# Mutating a minibinder against beta-phosphoglucomutase

Target, beta-phosphoglucomutase from Bacteroidota: MDKIKAIIFDLDGVIVDTARFHYQAWKRLAQELGFYFSLEQNERLKGVSRMESLELLYEFGELPLPSEEEKNRLATKKNDWYRENILKMTPNDILPGVENFLEELKAANYKVAIGSSSKNAGTILEKIGYANFFDAVVDGTKIKNSKPDPEVFLKAANELGINPQNCVVFEDAHAGIEAAKKAKMKTVGVGNKQVLFDADIVVPDLKDMNISVIESLK

Starting binder, 65 residues: SLSPEDRAIAEFALIYLRRNPGELPEGLSQERFQRIYRSLAREQEERRARAAARGEDPDDDFLGL

This is the structural model for those sequences.
Amino acid sequence: MDKIKAIIFDLDGVIVDTARFHYQAWKRLAQELGFYFSLEQNERLKGVSRMESLELLYEFGELPLPSEEEKNRLATKKNDWYRENILKMTPNDILPGVENFLEELKAANYKVAIGSSSKNAGTILEKIGYANFFDAVVDGTKIKNSKPDPEVFLKAANELGINPQNCVVFEDAHAGIEAAKKAKMKTVGVGNKQVLFDADIVVPDLKDMNISVIESLK
Amino acid sequence: SLSPEDRAIAEFALIYLRRNPGELPEGLSQERFQRIYRSLAREQEERRARAAARGEDPDDDFLGL
């Protein structure tokens, strides 16, 4: 009888929202360059590298591209601002419903892990007060292959000592759902069901999440 | 690969979904959107792979679709 024994969480978009800090950093850079950077423009930065994002930013501002040296300096400056925001995180940055669900899982003796492509997971967890909560933390420092490769989730299950078929992954991105399915795990998509159409179930957020939802997965 | 028309549809639909969760724009079927979205996701994967091959460290700037 297959029973869920472990929950593996993506970090960004599930536990916290760090995409906001990327937007704030690019917006700050745009302000220095003399223009307003909108949330709609920011959607075009999804799936785009830092250097490509900088070039798009110049396009949005209708500015001629600077030298390669200046691009590198500005990209570094933007990344430094993003990191400053990470370092200022507090428990108030935890997404709604997350803390209640984590406590419910702990009380019911589920194993819980982080499976993140970010290299900042340890720092983020420390800043939000969850440094020692998770039974396993696998992030970008521990993997060679990013999502949609299943490595991050398989490594998390292995560190928990739990069979992949007894795991469920919580993810907010299409590539993460694909990674979890390749790992032969159950999936809960957190966000928009039109986007997360490959997940076993989709919830808009964790506000009303509870263990009965987990127990309904096969 | 994604046509210019399909790319424009995807960009509009993603913005639309921010304001209208759970609904697709009129005239856009779920099947068409999902096909386009899978193509966008594959493009993102390819961009990430190319950045990695160049030795770039794109870990935090590659936000997932």
């Amino acid at each position: 009888m297959d029973k869920i024994k472990a929950i593996i969480f993506d970090l960004d978009g599930v536990i916290v929202d760090t995409a906001r800090f990327h937007y704030q950093a690019w917006k700050r850079l745009a302000q220095e360059l003399g223009f307003y950077f909108s949330l709609e423009q920011n959607e075009r930065l999804k799936g785009v590298s830092r250097m490509e994002s900088l070039e798009l930013l110049y396009e949005f501002g209708e500015l001629p591209l600077p030298s390669e040296e200046e691009k590198n300096r500005l990209a570094t400056k933007k990344n430094d601002w993003y990191r400053e925001n990470i370092l200022k995180m507090t428990p108030n940055d935890i997404l709604p419903g997350v803390e209640n669900f984590l406590e419910e899982l702990k009380a019911a003796n589920y194993k819980v892990a982080i499976g993140s492509s970010s290299k900042n997971a340890g720092t983020i967890l420390e800043k939000i007060g969850y440094a020692n909560f998770f039974d396993a933390v696998v992030d970008g420092t521990k993997i060679k292959n990013s999502k949609p490769d299943p490595e991050v989730f398989l490594k998390a299950a292995n560190e928990l000592g739990i069979n992949p078929q007894n795991c469920v992954v919580f993810e907010d991105a299409h590539a993460g759902i694909e990674a979890a399915k390749k790992a032969k795990m159950k999936t809960v998509g957190v966000g928009n069901k039109q986007v997360l159409f490959d997940a076993d179930i989709v919830v808009p957020d964790l506000k009303d999440m509870n263990i009965s939802v987990i127990e309904s997965l096969k | 690969s994604l046509s210019p028309e399909d790319r424009a549809i995807a960009e509009f639909a993603l913005i639309y979904l921010r304001r209208n969760p759970g609904e697709l724009p009129e005239g856009l079927s779920q099947e068409r959107f999902q096909r386009i979205y899978r193509s966008l996701a594959r493009e993102q994967e390819e961009r990430r792979a190319r950045a990695a091959a160049r030795g770039e460290d794109p870990d935090d700037d590659f936000l997932g679709l």

The site ran from the target's helical residues L39–L45 and the K46–S49 loop across to H174, Q194, F197 and D198. The starting binder set helix 1 against target E40 and E43, helix 2 against H174 and F197, and its acidic tail along G47–R50. Every structure and outcome here came from a prediction model's assessment of the interface, and none from an assay. Each mutant was built on the best design so far, called the parent.

## E56K and D59P

Carrying E56K and D59P, the complex was predicted to be less stable than the parent's. Both mutations removed negative charge from the tail. K56 lost a faint contact with target S49, and P59 lay against S49, whereas D59 had met target K119. Binder L63 also lost its backbone hydrogen bond to target G47, suggesting a poorly seated tail.

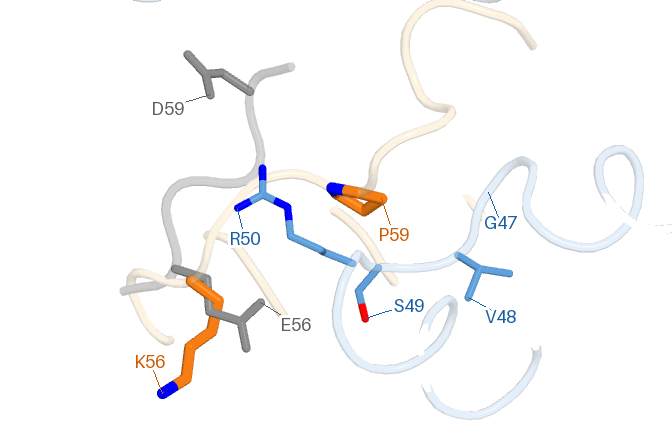
D59P and E56K near target G47–R50, with the old binder laid onto the new pose, old side chains gray, new ones orange and target residues blue. Throughout, dashed lines are the polar contacts of just the one model drawn; the text counts only contacts that most of the models share.

## Q34M and R38K

Set against the parent, the Q34M/R38K mutant was far inferior in predicted binding. Both helix 2 positions still touched target F197, but K38 did not reproduce arginine's salt bridge to target D198. The shorter lysine may have lacked the reach, although the methionine could also have contributed.

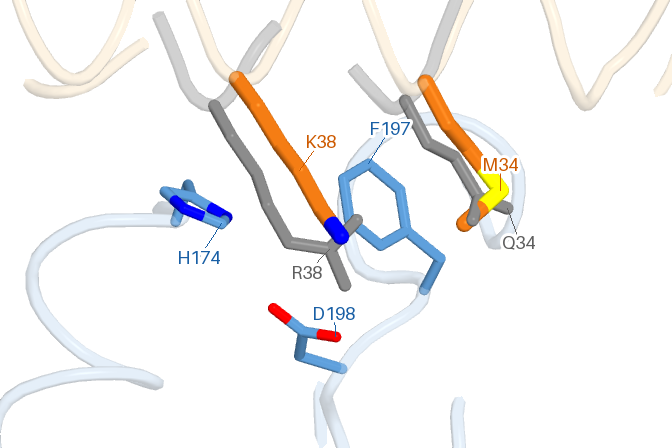
R38K and Q34M beside target H174, F197 and D198.

## R19L

R19L left the modelled stability of the complex about unchanged. Neither arginine nor leucine at this helix 1 position held a steady target contact, which probably explained the tolerance. The parent was kept.

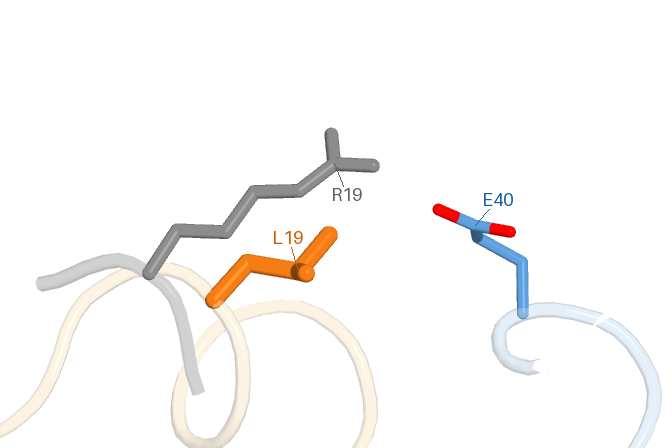
R19L beside target E40.

## G64P

The G64P mutant looked like a better binder than the parent in the prediction. In the tail, glycine had grazed target A173, and proline only brushed K46 and G47. Binder D59 gained contact with target S117 and a hydrogen bond to S146. With so little direct contact, proline may have helped by restricting a flexible backbone. This mutant became the parent.

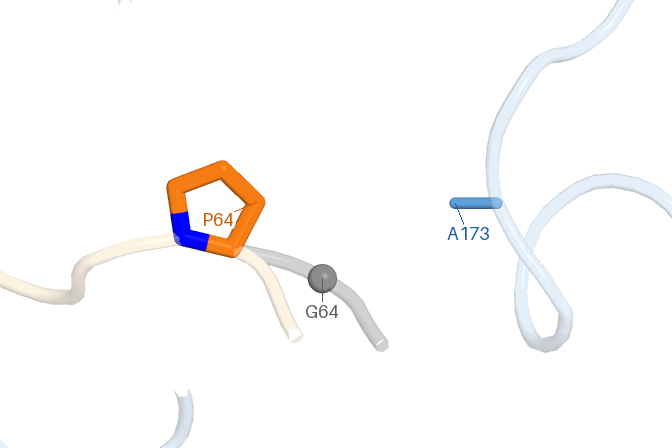
G64P beside target A173.

## L14I and L63V

Predicted binding for L14I with L63V came out level with the parent. Position 14 in helix 1 stayed marginal, grazing target E43 instead of V195. In the tail, the smaller V63 lost target L45 but retained H22, K46 and the backbone bond to G47, apparently enough to hold it. Binder E11 lost its salt bridge to target R44. Neither mutation was kept.

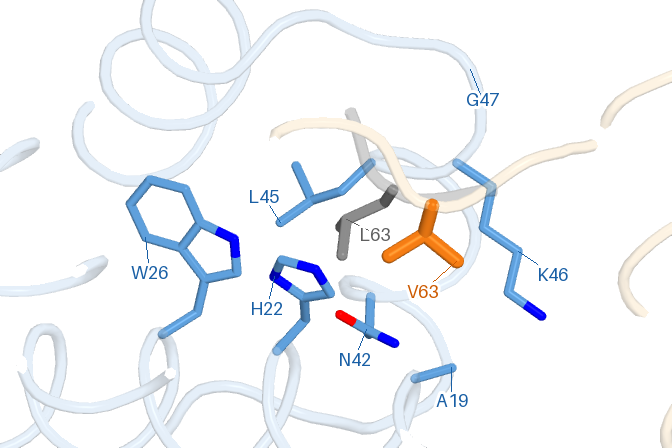
L63V among target A19, H22, W26, N42 and L45–G47.

## S1Q

S1Q was binding-neutral in the model. The binder's N-terminal residue had no lasting contact with the target in either form. A salt bridge appeared between binder R42 and target E178 without evident benefit, and the parent stayed.

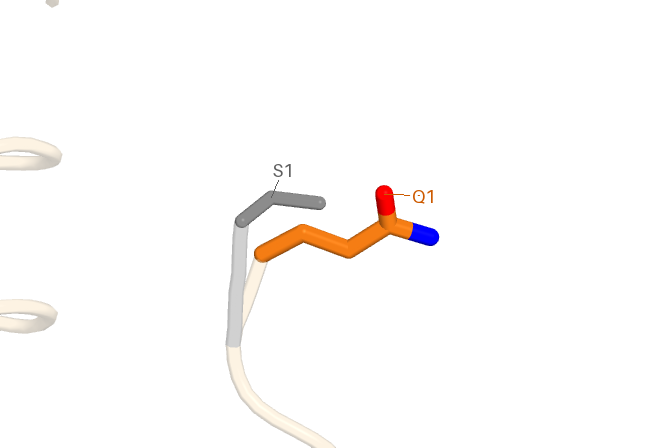
S1Q, with no target residue close enough to be drawn.

## Q30A and Q34Y

With Q30A and Q34Y in helix 2, the modelled complex appeared far less stable than the parent's. Position 30 barely reached target Q194 before or after. Y34 kept the contact with target F197 and added packing and a hydrogen bond with Q194, while binder D57 lost a salt bridge to target K119. These contacts did not explain so large a loss.

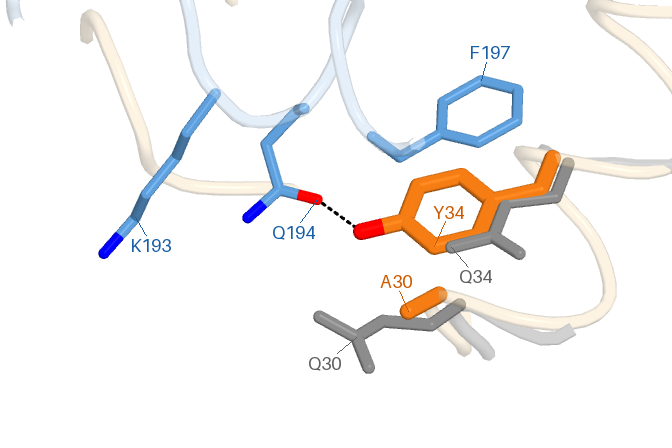
Q34Y and Q30A near target K193, Q194 and F197.

## G22Y and Q44T

The G22Y/Q44T mutant was indistinguishable from the parent in computed binding. In the loop between the helices, Y22 gave up glycine's backbone hydrogen bond to target Q194, but the backbone of neighboring P21 bonded to target N192, perhaps compensating. T44 in helix 2 rested on target G47 as glutamine had. The parent was unchanged.

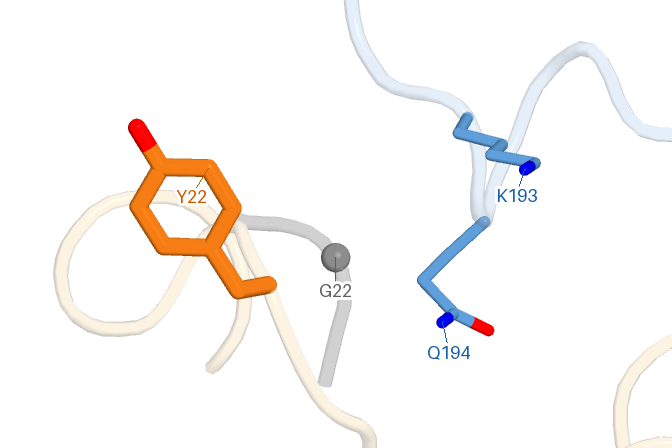
G22Y near target K193 and Q194.

## E11L

E11L was predicted to destabilize the complex. In helix 1, glutamate had packed against target R44 and formed a salt bridge with it. Leucine touched E43 and R44 but offered no polar interaction, plausibly a poor match for this charged patch. Binder D59 also lost its hydrogen bond to target S146.

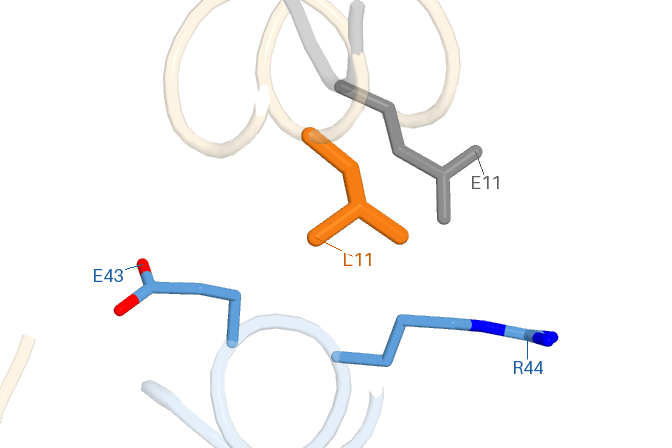
E11L beside target E43 and R44.

## E45S and L63I

As modelled, the E45S/L63I mutant looked neither better nor worse than the parent. Shortening position 45 in helix 2 replaced packing on target P148 with glancing contacts at K147, P148 and A175. I63 preserved leucine's contacts with target H22, L45 and K46 and the backbone bond to G47, suggesting some latitude in aliphatic shape. Neither mutation was carried forward.

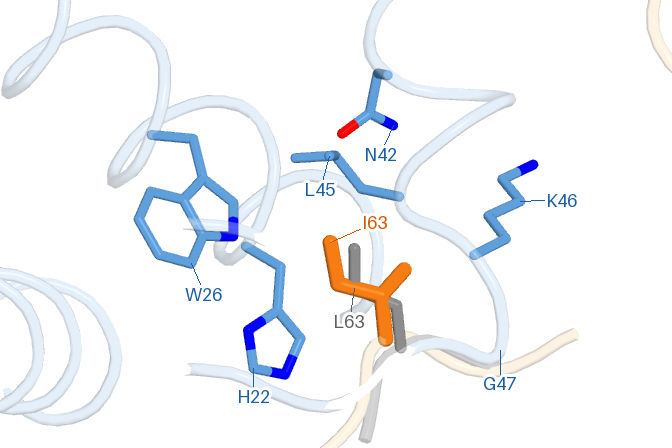
L63I among target H22, W26, N42 and L45–G47.

## Y37M and E45W

For Y37M with E45W, both in helix 2, predicted binding fell below the parent's. Y37 had spanned target H174, V195 and F197, whereas methionine reached only F197. W45 kept target P148 and added A175. Losing the broad aromatic face at 37 was a likely cause, though the bulky tryptophan was not tested separately.

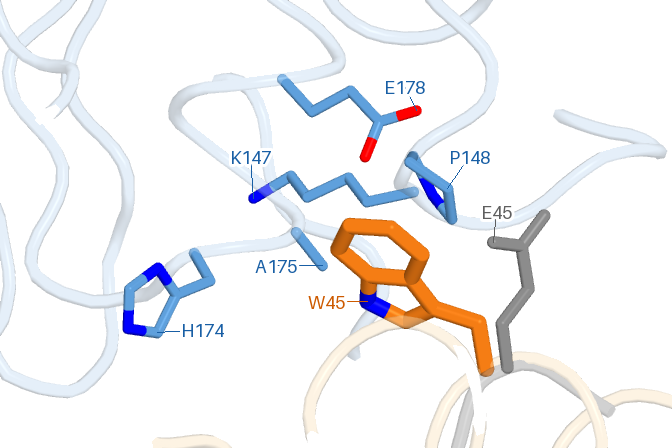
E45W near target K147, P148, H174, A175 and E178.

## L17I

L17I made no appreciable difference to predicted binding. This helix 1 residue traded side-chain packing on target Q194 for a backbone hydrogen bond to N192, possibly an even exchange. The salt bridge from binder E11 to target R44 again disappeared without a net penalty. The parent was retained.

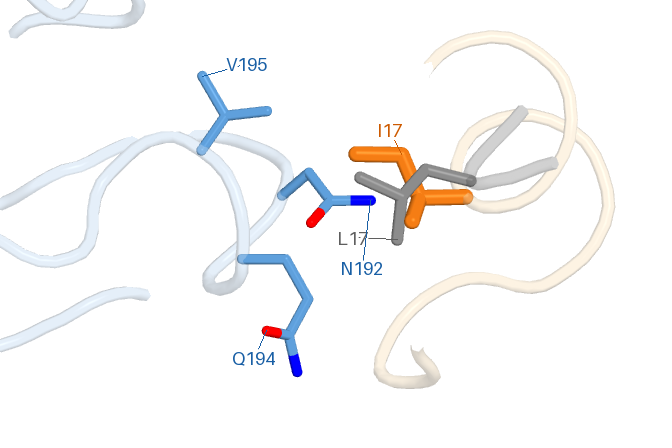
L17I near target N192, Q194 and V195.

## E11Y and G22D

Carrying E11Y and G22D, the complex appeared more stable in the model than the parent's. Like leucine, Y11 exchanged the salt bridge for packing on target E43 and R44, but it also hydrogen-bonded to the backbone of target K46. A ring tipped with a hydroxyl may suit this patch by supplying both surface and a polar anchor. D22 kept the loop's backbone bond to target Q194, and binder P21 gained one to N192. The mutations' shares could not be separated, and both entered the new parent.

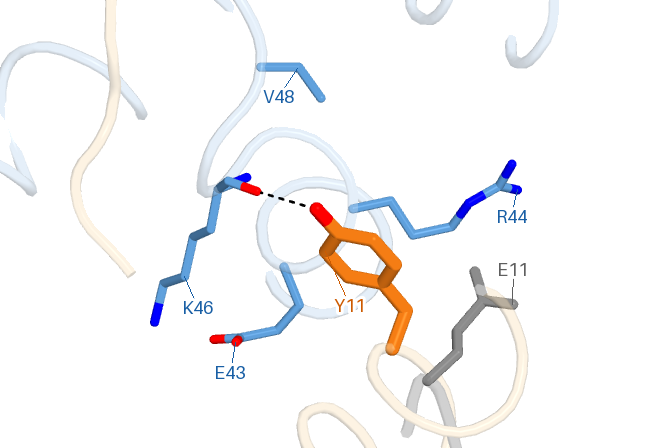
E11Y near target E43, R44, K46 and V48.

## D60E and L63I

Against the parent, the D60E/L63I mutant was predicted to bind far worse, and the model could not place it with confidence. In the parent's tail, D60 had packed on target N79 and paired with R83, while L63 lay among target A19, H22, L45 and K46. L63I had been tolerated alongside E45S in an earlier parent, so the longer acid at 60 was the likelier, though unproven, cause.

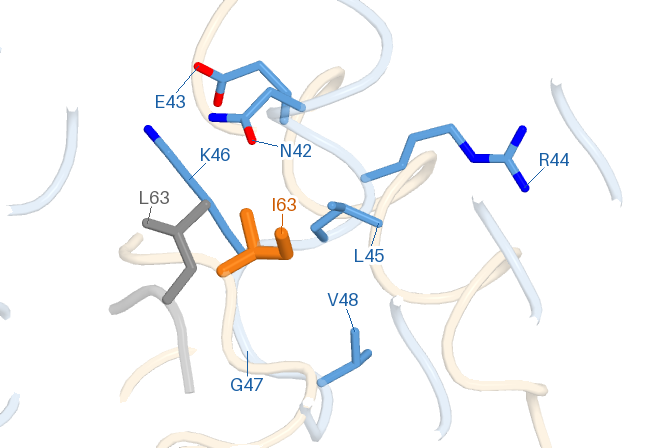
L63I near target N42–V48, with the mutant laid onto the earlier design's pose.

## R18F and D61N

Together, R18F and D61N were predicted to destabilize the complex severely, leaving no reliable pose. R18 in helix 1 had lain against target L39 and E43 and formed a salt bridge with E43. D61 in the tail had held target R50 through a salt bridge and a backbone hydrogen bond. Both mutations removed a complementary charge, so this mutant alone could not distinguish them.

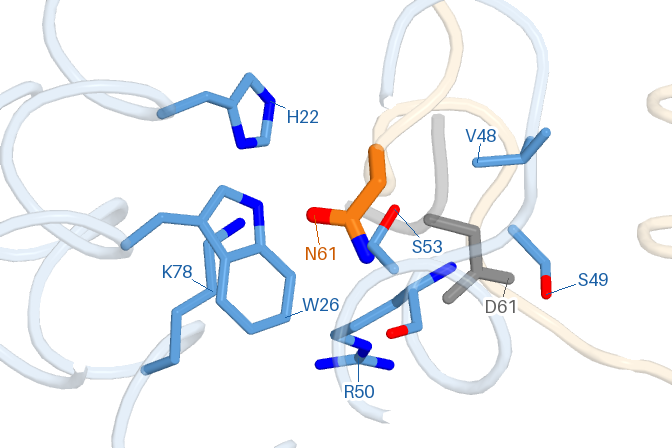
D61N near target H22, W26, V48–R50, S53 and K78, with the mutant laid onto the earlier design's pose.

## A13G and R18F

The A13G/R18F mutant looked like a far worse binder than the parent, and its predicted placement was also uncertain. A13 had no steady target contact, though glycine could have weakened helix 1. The recurrence of R18F pointed to phenylalanine's inability to pair with target E43.

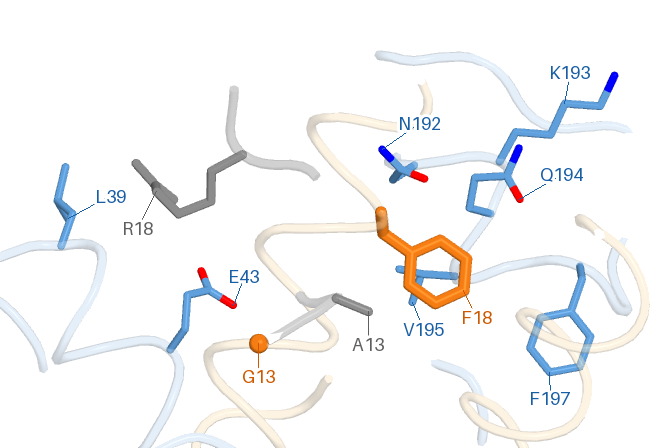
R18F and A13G near target L39, E43, N192–V195 and F197, with the mutant laid onto the earlier design's pose.

## D61N

With D61N alone, predicted binding was on a par with the parent. Asparagine still rested against target R50 but lost the salt bridge and backbone bond, while binder L65 gained a backbone bond to target H174. The charge at 61 thus seemed dispensable, strengthening the case against R18F in the earlier pair. D61N was not kept.

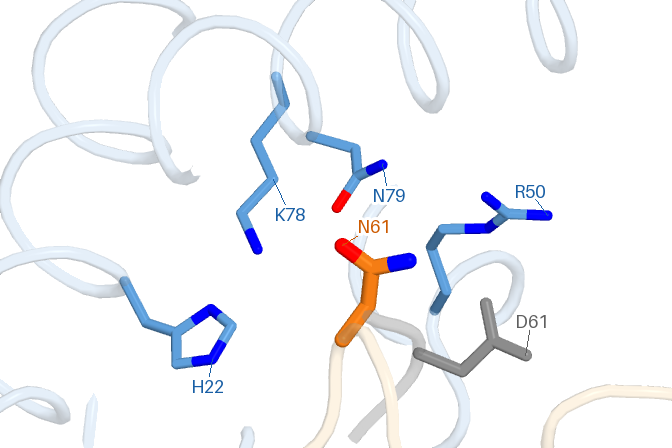
D61N near target H22, R50, K78 and N79.

## I15L and L24A

I15L with L24A was a large loss for predicted binding, and the binder shifted on the target. L15 in helix 1 added target L39 to its contacts with E40 and E43, and the smaller A24 in the connecting loop still touched target Q194. However, binder Y11 lost its hydrogen bond to target K46, and R18 no longer packed on L39 or E43. Either mutation may have moved helix 1 away from those anchors.

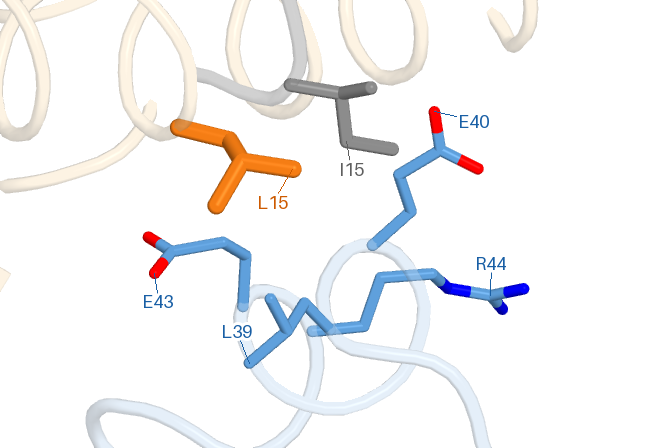
I15L near target L39, E40, E43 and R44.

## The final design

The best design carried E11Y, G22D and G64P. It had a confidently modelled interface and was predicted to bind far better than the start.

Final binder: SLSPEDRAIAYFALIYLRRNPDELPEGLSQERFQRIYRSLAREQEERRARAAARGEDPDDDFLPL

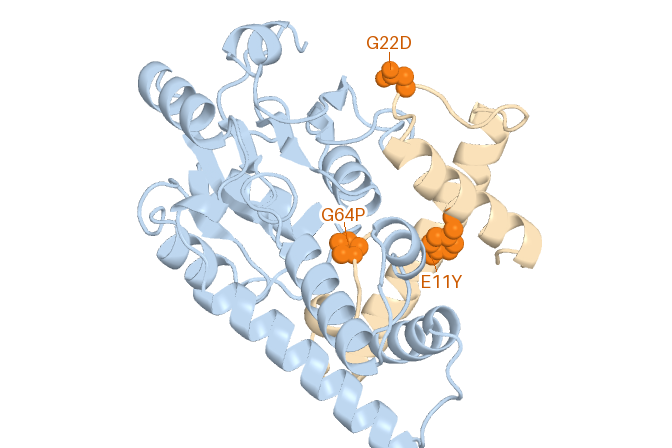
The whole final complex, with the target pale blue, the binder pale orange and side chains that differ from the start as orange spheres.

## What the target wants from a binder

On helix 1, the predictions favored arginine at 18 to pair with target E43, and tyrosine at 11 to cover E43 and R44 while bonding to the K46 backbone, although tyrosine was only tested with G22D. Phenylalanine at 18 and leucine at 11 were disfavored, as was changing I15 and L24 together. The connecting loop met target N192 and Q194 largely through its backbone and accepted varied side chains at 22.

On helix 2, the predictions favored keeping Q34 against target F197, an aromatic Y37 across H174, V195 and F197, and R38 paired with D198. All of that evidence came from double mutants, but it argued against even a conservative lysine at 38.

In the tail, the models favored proline at 64, the only gain traced to a single mutation, and an aliphatic residue at 63 with its backbone bonded to target G47. Aspartate at 60, facing target R83, looked safest left alone, as did the E56/D59 pair, whereas position 61 did not need its charge. Overall, the predictions favored preserving these anchors and stiffening the tail's end over simply adding contacts, and disfavored replacing helix 1's polar anchors with purely hydrophobic side chains.